# An antibody Fv against an ATP-cone protein

The target is an ATP-cone domain-containing protein from Candidatus Saccharibacteria, or possibly one domain of it. Its site is a largely helical surface with an adjoining loop.

Target sequence: MRRVKRPKQIEFSEEQLREDLRREARVLNIHQGAADLIAGEVAIKLEKWLEDKPTITQSDLDRRIVMEVKKYNKDLAFILGERNKLI

Starting Fv: VH: EVQLLESGGGLVQPGGSLRLSCAASGFTFSSAEMSWVRQAPGKGLEWVSSISKSGSNTYYADSVKGRFTISRDNSKNTLYLQMNSLRAEDTAVYYCARLTDYDPRDYRQSGVWGQGTTVTVSS VL: QAVLTQPASLSASPGASASLTCTLRSGISVGNYVIYWYQQKPGSPPQYLLRYYSDALKQQGSGVPSRFSGSKDASANAGILLISGLQSEDEADYYCMIENDDGYVFGGGTKLTVL

Predicted complex (target, then binder):
């Protein structure tokens, strides 16, 4: 594809990720401190992944977030992925 | 270079009040949750209170609820503990601490403790 | 019932290993918590050693030797601090800590003596 780089339509929000992970962690009885650590690690990886992306969709971002969360907690990633389907 | 420096301890009678201060330097204070932890003579560590980075959320141990108030001034990089209705069992060294750090970009500041300030509650 | 239970004392020889336990009370599971470890020498404030949630999510404190490591024993419902290659300067009090929904909780501490 030879298109000019375009502004991103969807911005990654670490605060929103942290809120989402805290919510799903409560459902799974995972303490909020663990959710916060995962959010921080995932945020760093997402920011790196996004540095050279020309355009992403919300679906691309959501899939990548779930993939990164899965590296730390599979159950948390699963319930987060199921929540995303309700949109 | 990360430093926490407590002050305001002293001798006080039961029922009295003290205000502790903790001056922070060497890290971005406004991005850190801060805590007070105390240690009675010859005893272990006891968490007292914590405050979120913005100051909007405060948390207290049951033993101090209603008597102690944690606060912060991010423009002065200072943490406070207002202690009212002091009891003999509040006698301890009080440490200012950054107990947790949930941002990996800032990890070298996690686990920082001050030297402590001594509060003695005695008639 | 205490939320976190640590043995009051432990002794080990120089060069050996010490395994310090931090047992959570019934009703909560060690797998759901980040376990923090602190060292305190007489007359000094505590110093952060490390935290452990899982092998994928753990952190060594700045300047803390790699001979200090964390783990969990799920069957014992316990966090573990392992100190290998014990040195005389490792003689200290060791505290575990967790964050629960209402704040932080410390264990009672273990006095490690290196003979």
């Amino acid at each position: 594809m030879r298109r000019v780089k375009r502004p991103k339509q969807i911005e990654f929000s670490e605060e929103q990720l942290r809120e989402d992970l805290r919510r799903e962690a409560r459902v799974l009885n995972i303490h909020q401190g663990a959710a916060d650590l995962i959010a921080g690690e995932v945020a760093i990886k997402l920011e790196k992944w996004l540095e050279d992306k020309p355009t992403i969709t919300q679906s691309d971002l959501d899939r990548r977030i779930v993939m990164e969360v899965k590296k730390y907690n599979k159950d948390l990633a699963f319930i987060l992925g199921e929540r995303n389907k309700l949109i | 270079e990360v430093q926490l420096l407590e002050s305001g301890g002293g001798l006080v009678q039961p029922g009295g009040s003290l205000r502790l201060s903790c001056a922070a330097s060497g890290f971005t204070f406004s991005s850190a949750e801060m805590s007070w932890v105390r240690q009675a003579p010859g005893k272990g560590l006891e968490w007292v209170s914590s405050i979120s980075k913005s100051g909007s959320n405060t948390y207290y141990a049951d033993s101090v609820k209603g008597r102690f108030t944690i606060s912060r001034d991010n423009s002065k990089n200072t943490l406070y503990l207002q202690m009212n209705s002091l009891r003999a069992e509040d006698t301890a060294v009080y440490y200012c601490a950054r107990l947790t750090d949930y941002d990996p970009r800032d990890y070298r500041q996690s686990g920082v403790w001050g030297q402590g300030t001594t509060v003695t509650v005695s008639s | 019932q205490a939320v976190l239970t640590q043995p009051a004392s432990l002794s080990a020889s120089p060069g050996a290993s010490a395994s310090l336990t931090c047992t959570l009370r019934s009703g909560i599971s060690v797998g759901n918590y980040v376990i923090y470890w602190y060292q305190q020498k007489p007359g000094s404030p505590p110093q952060y050693l490390l935290r452990y949630y899982s092998d994928a999510l753990k952190q060594q404190g700045s300047g803390v030797p790699s001979r200090f490591s964390g783990s969990k024993d799920a069957s014992a419902n316990a966090g573990i601090l392992l100190i290998s290659g014990l040195q005389s300067e490792d003689e200290a009090d060791y505290y575990c800590m967790i964050e629960n929904d209402d704040g932080y909780v410390f264990g009672g501490g273990t006095k490690l003596t290196v003979l």

Binder residues are marked HC (heavy chain) or LC (light chain), and unmarked residues belong to the target. Numbering runs sequentially along each chain. All structures and outcomes here are computed predictions, untested by experiment.

HC CDR3 lies along the helix from G33 to E47, where HC R105 forms salt bridges with E47 and nearby E14. LC CDR1 and CDR3 meet the loop from N29 to H31, while LC CDR2 reaches L37, I38, Y72 and N73. Each design is made from and compared with the reference, the best design so far.

## The H31 loop and the neighbouring helices

Design 1 makes LC N100->T, at a CDR3 residue whose backbone hydrogen-bonds to H31. Applied to the starting binder, this mutation is predicted to benefit binding, and it enters the reference. The threonine only grazes H31, so the hydrogen bond appears dispensable. The contacts do not explain the gain.

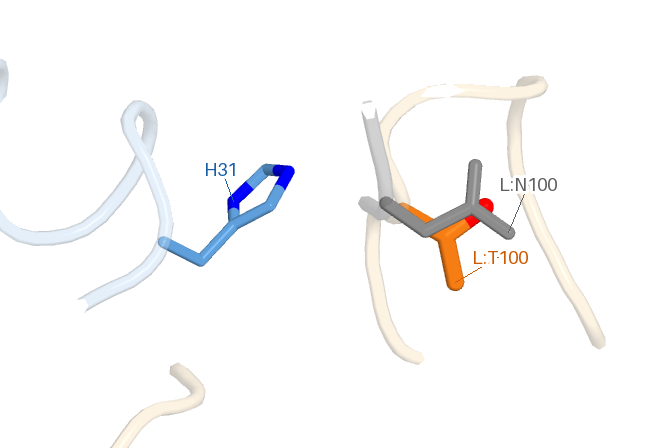
LC N100->T beside H31, with the old side chain gray, the new one orange and the target blue. Dashes in these pictures mark polar contacts in a single prediction; the text follows the consensus of the predictions, so the two can differ.

Design 2 combines HC Y102->Q with LC V34->W. The tyrosine rests on G33, D36 and L37, and the CDR1 valine on A34 and L37. With both mutations, the complex is expected to be far less stable, and the reference stands. No reliable binding geometry emerges. Tryptophan may be too bulky so close to the helix, but its effect cannot be separated from losing the tyrosine ring.

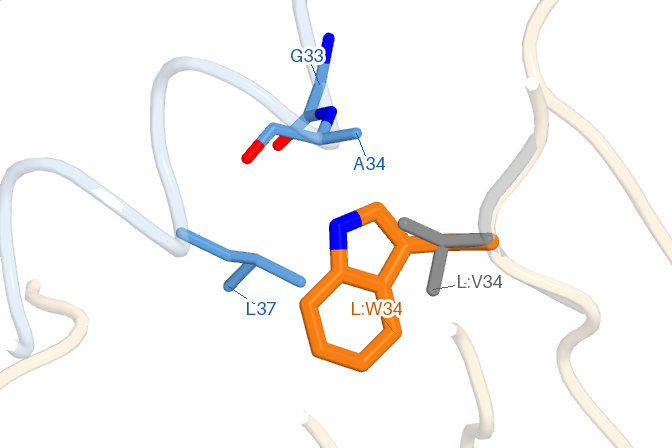
LC V34->W, overlaid on the reference pose, with G33, A34 and L37.

In design 3 the mutation is LC Y33->E, replacing a CDR1 ring that lies against H31. Predicted binding worsens, so tyrosine stays. Glutamate still reaches H31, but it probably offers a poorer packing surface, and its charge may suit an already acidic site badly.

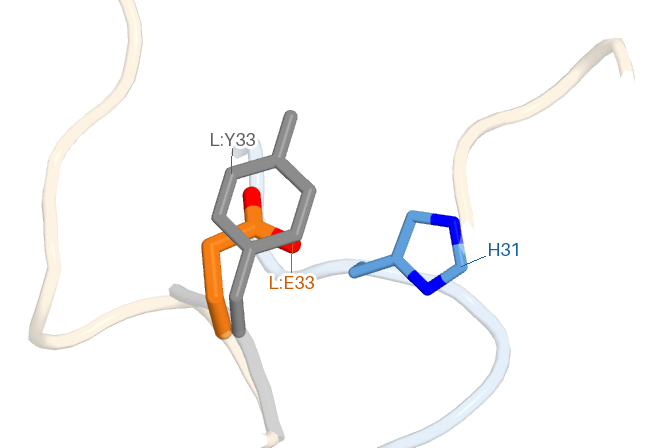
LC Y33->E next to H31.

Design 4 pairs LC Y33->R, again at the H31 contact, with LC A56->V, at a CDR2 alanine touching Y72. Together they are predicted to be about neutral for binding, and neither is kept. Both contacts persist, and LC D101 gains a hydrogen bond to H31. Unless the two effects cancel, LC position 33 need not be aromatic: arginine's flat, cationic end may serve where glutamate does not.

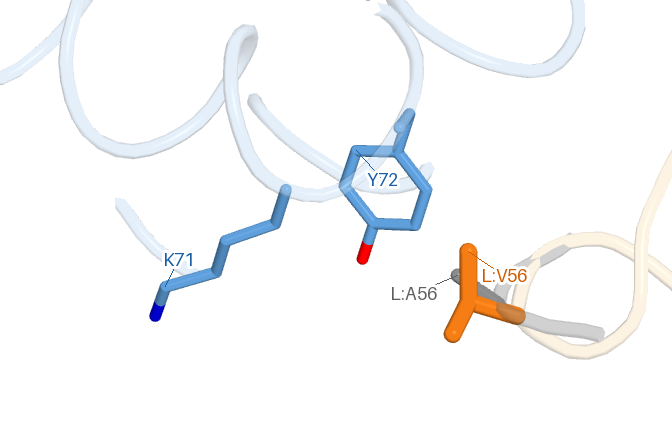
LC A56->V beside K71 and Y72.

Design 5 makes LC Y53->S and the reversion LC T100->N. The CDR2 tyrosine covers A34 and hydrogen-bonds to N73, while the threonine skims H31. If the binder acquires both, the modelled complex is much less stable, and they are dropped. The Fv can no longer be placed with confidence. Serine is probably too short to span A34 and N73, although the reversion also undoes an earlier gain.

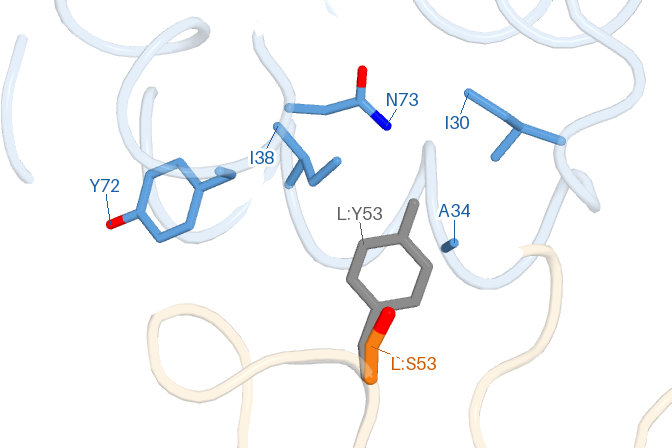
LC Y53->S, overlaid on the reference pose, with I30, A34, I38, Y72 and N73.

## HC CDR3 and its flanks

Design 6 concerns HC D101->N and HC G111->L. The aspartate only brushes L37, and the glycine makes no lasting target contact. Computed binding improves, and this becomes the reference. The contacts are unchanged and offer no explanation. Removing a charge near an acidic helix could help, as could stiffening the loop by replacing glycine, but neither mutation is tested alone.

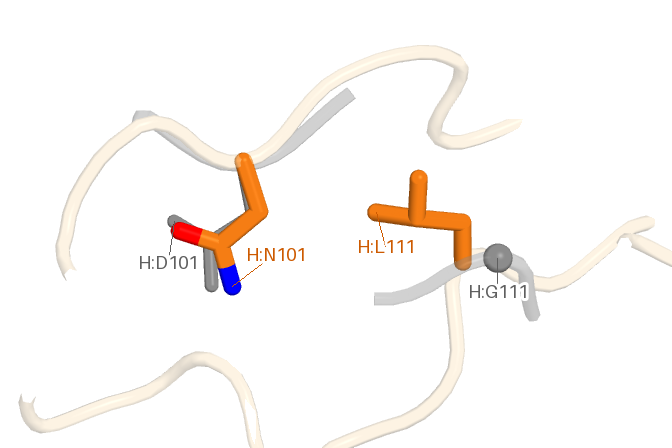
HC D101->N and HC G111->L, with no target residue near enough to draw.

Design 7 introduces HC P104->S and LC T100->D. The proline sits against G40, E41 and I44, and the threonine at the edge of H31. The pair is predicted to be strongly detrimental to binding and is set aside. Serine stays against G40 and I44 and hydrogen-bonds to E14 through both side chain and backbone. The backbones of LC D100 and HC Y102 bond to H31 and R18 respectively, while HC R105 loses its packing against I44. These polar contacts may be poor payment for proline's rigid, nonpolar ring, and the added negative charge may also cost something.

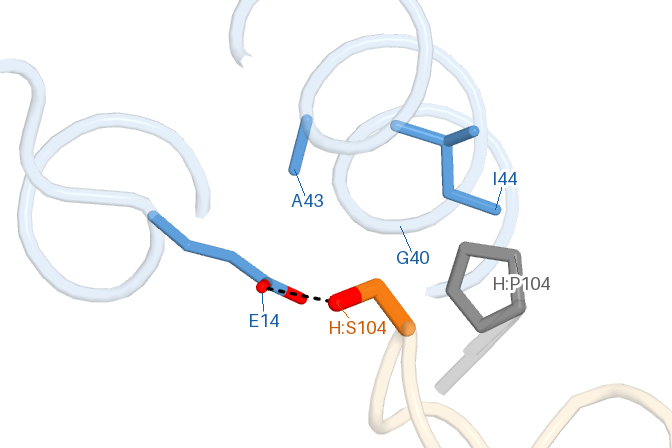
HC P104->S with E14, G40, A43 and I44, the reference binder overlaid on the new pose.

Design 8 makes HC T100->V and LC Y104->H, one in each CDR3, at residues with no persistent hold on the target. With these mutations the complex is expected to be more stable, and both are carried forward. Neither new residue engages the target steadily, so any benefit is presumably indirect, perhaps through loop shape or packing within the Fv.

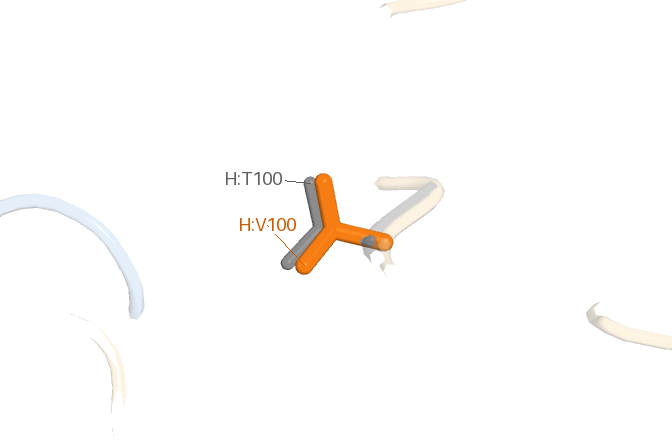
HC T100->V, with no target residue near enough to draw.

## LC CDR1 and CDR3

Design 9 examines LC N32->Q and LC E99->D. The asparagine lies against N29 and I30, hydrogen-bonds to the N29 backbone, and pairs backbone to backbone with H31. The glutamate's backbone also bonds to H31. Predicted binding worsens, and the reference is retained. All these interactions survive, and packing appears between LC D99 and H31, LC A56 and Y72, and LC L57 and E41. The contacts therefore do not explain the loss, though the altered side-chain lengths may strain the fit.

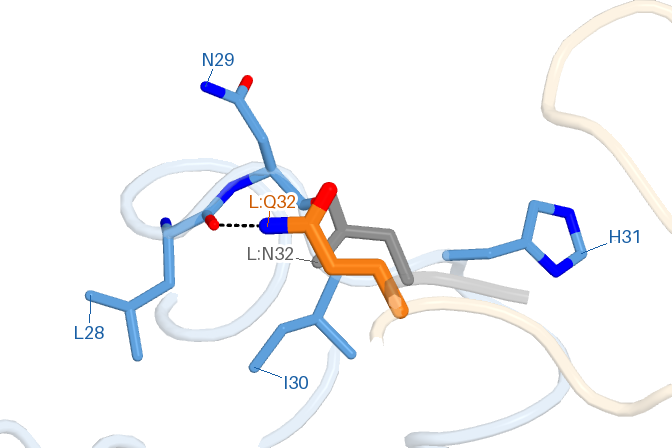
LC N32->Q beside L28, N29, I30 and H31.

Design 10 carries LC I28->L in CDR1 and LC D102->N in CDR3, where neither residue regularly meets the target. Applied to the reference, they are predicted to be roughly neutral, and they are not adopted. The replacements also make no steady contact, consistent with mild changes outside the interface.

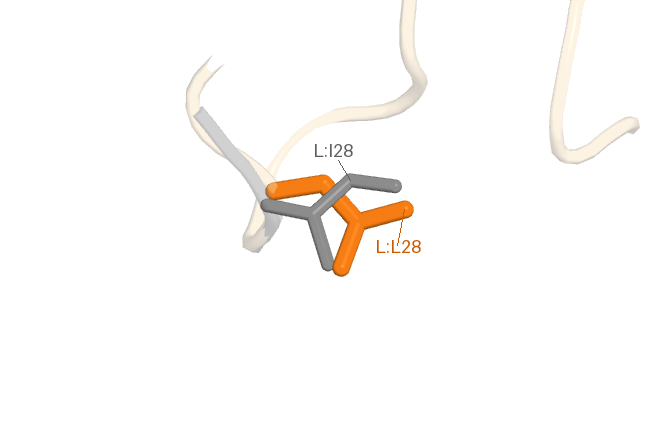
LC I28->L, with no target residue near enough to draw.

## The helical face around L37

Design 11 joins HC Y102->K to LC T100->F. The tyrosine lies over G33, D36 and L37, and the threonine scarcely reaches H31. Once the binder acquires both, the modelled complex is more stable, giving a new reference. Lysine keeps the tyrosine's partners, and phenylalanine only grazes H31. LC A56 picks up Y72 and LC L57 picks up E41, while LC E99 loses its backbone bond to H31. Lysine's hydrocarbon stem may replace the ring while its charge complements D36, although no salt bridge is seen and the phenylalanine may contribute too.

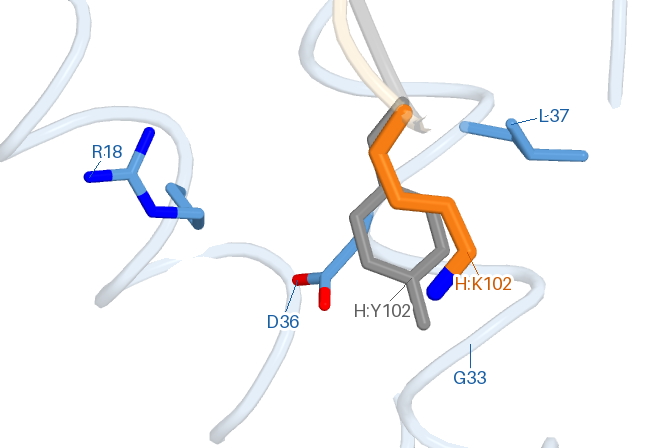
HC Y102->K with R18, G33, D36 and L37.

In design 12 the mutations are the reversion HC K102->Y, over G33, D36 and L37, and HC P104->L, where proline touches G40 and I44. Computed binding worsens sharply, and neither is kept. Tyrosine holds the same contacts and LC Y53 gains I38, but leucine trades G40 and I44 for E41. Since tyrosine served in earlier references, suspicion falls mainly on losing proline, whose compact ring may fit the space left by G40's lack of a side chain.

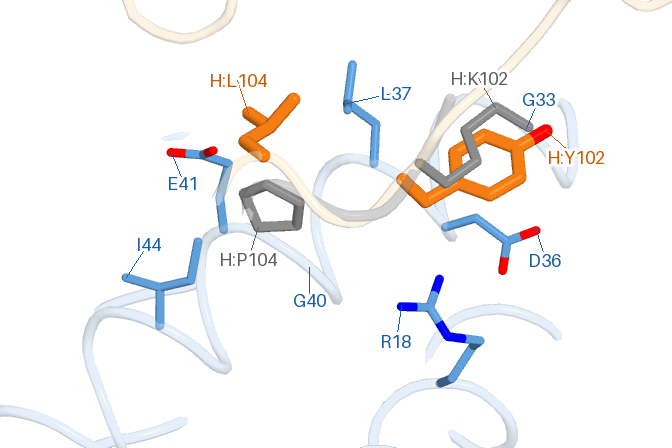
HC K102->Y and HC P104->L with R18, G33, D36, L37, G40, E41 and I44.

Design 13 makes HC K102->T and LC L57->Q. The lysine covers G33, D36 and L37, and the CDR2 leucine nestles among L37, I38, E41 and Y72. The pair is predicted to be severely detrimental to binding and is discarded. No dependable pose results. A polar amide probably suits this mostly hydrophobic patch poorly, though threonine also gives up lysine's reach and charge.

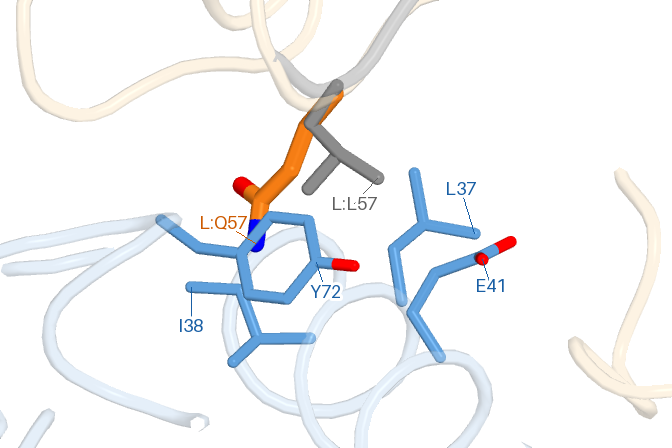
LC L57->Q, overlaid on the reference pose, with L37, I38, E41 and Y72.

Design 14 combines HC P104->S, at the contact with G40 and I44, and LC F100->D, on the fringe of H31. With both, the complex is expected to be far less stable, so the reference stands. Serine again keeps G40 and I44 and bonds to E14, while aspartate hardly meets H31. Hydrogen bonds form from the HC K102 backbone to R18, and from the LC E99 backbone and LC D101 to H31. However, HC K102 leaves G33 and L37, and HC R105 leaves I44. As in design 7, new hydrogen bonds seem unable to replace lost packing, though the two mutations remain unseparated.

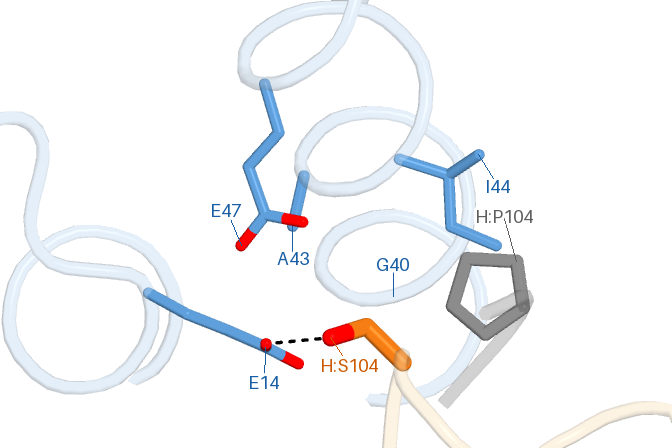
HC P104->S with E14, G40, A43, I44 and E47, the reference binder overlaid on the new pose.

Design 15 tests LC L57->Y alone, replacing the leucine among L37, I38, E41 and Y72. Predicted binding worsens greatly, and leucine stays. There is no trustworthy pose from which to read contacts. Tyrosine is larger than leucine and, like glutamine, more polar, which suggests that the patch favors a nonpolar side chain of moderate size.

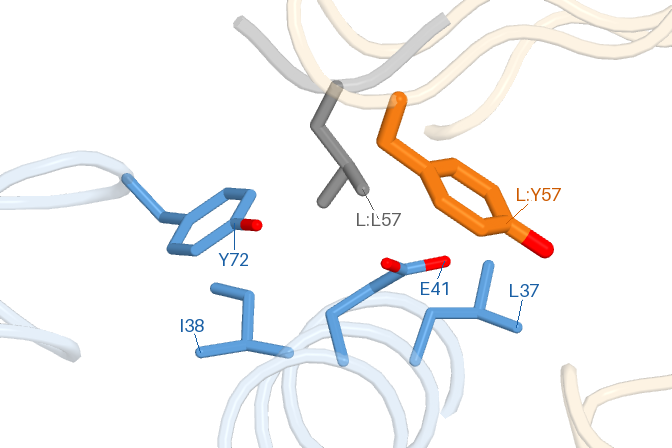
LC L57->Y with L37, I38, E41 and Y72.

## The interface as a whole

The best design is design 11, with a confidently modelled interface and far better predicted binding than the start. It carries HC T100->V, HC D101->N, HC Y102->K, HC G111->L, LC N100->F (by way of threonine) and LC Y104->H.

Final Fv: VH: EVQLLESGGGLVQPGGSLRLSCAASGFTFSSAEMSWVRQAPGKGLEWVSSISKSGSNTYYADSVKGRFTISRDNSKNTLYLQMNSLRAEDTAVYYCARLVNKDPRDYRQSLVWGQGTTVTVSS VL: QAVLTQPASLSASPGASASLTCTLRSGISVGNYVIYWYQQKPGSPPQYLLRYYSDALKQQGSGVPSRFSGSKDASANAGILLISGLQSEDEADYYCMIEFDDGHVFGGGTKLTVL

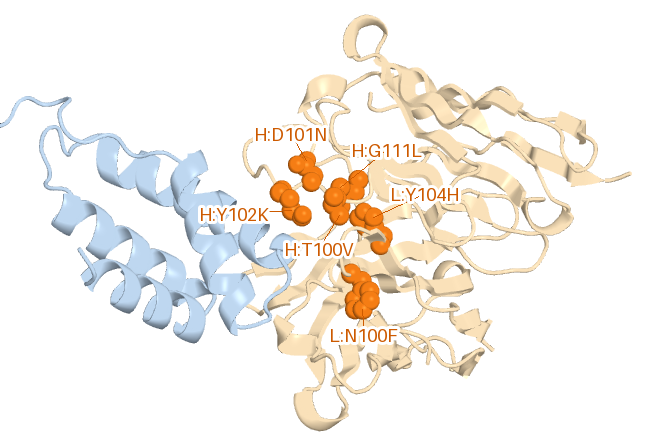
The final complex, with the target pale blue, the binder pale orange and side chains that differ from the start as orange spheres.

The predictions favor close, largely nonpolar packing along the helix. The clearest cases are LC L57 among L37, I38 and Y72, and the compact HC P104 over G40 and I44. Paired mutations also point to a small hydrophobic LC V34 and an aromatic LC Y53 long enough to reach N73. Long, basic side chains appear to suit the acidic surroundings: HC K102 lies by D36, and HC R105, never varied, bridges E14 and E47.

At the H31 loop, the predictions favor keeping LC N32 and LC E99, with tyrosine or perhaps arginine at LC position 33. They disfavor glutamate there, bulky or polar replacements in the hydrophobic patch, and exchanging helix packing for extra hydrogen bonds. Most of the retained mutations lie at CDR3 positions that touch the target little or not at all, leaving the central contacts intact.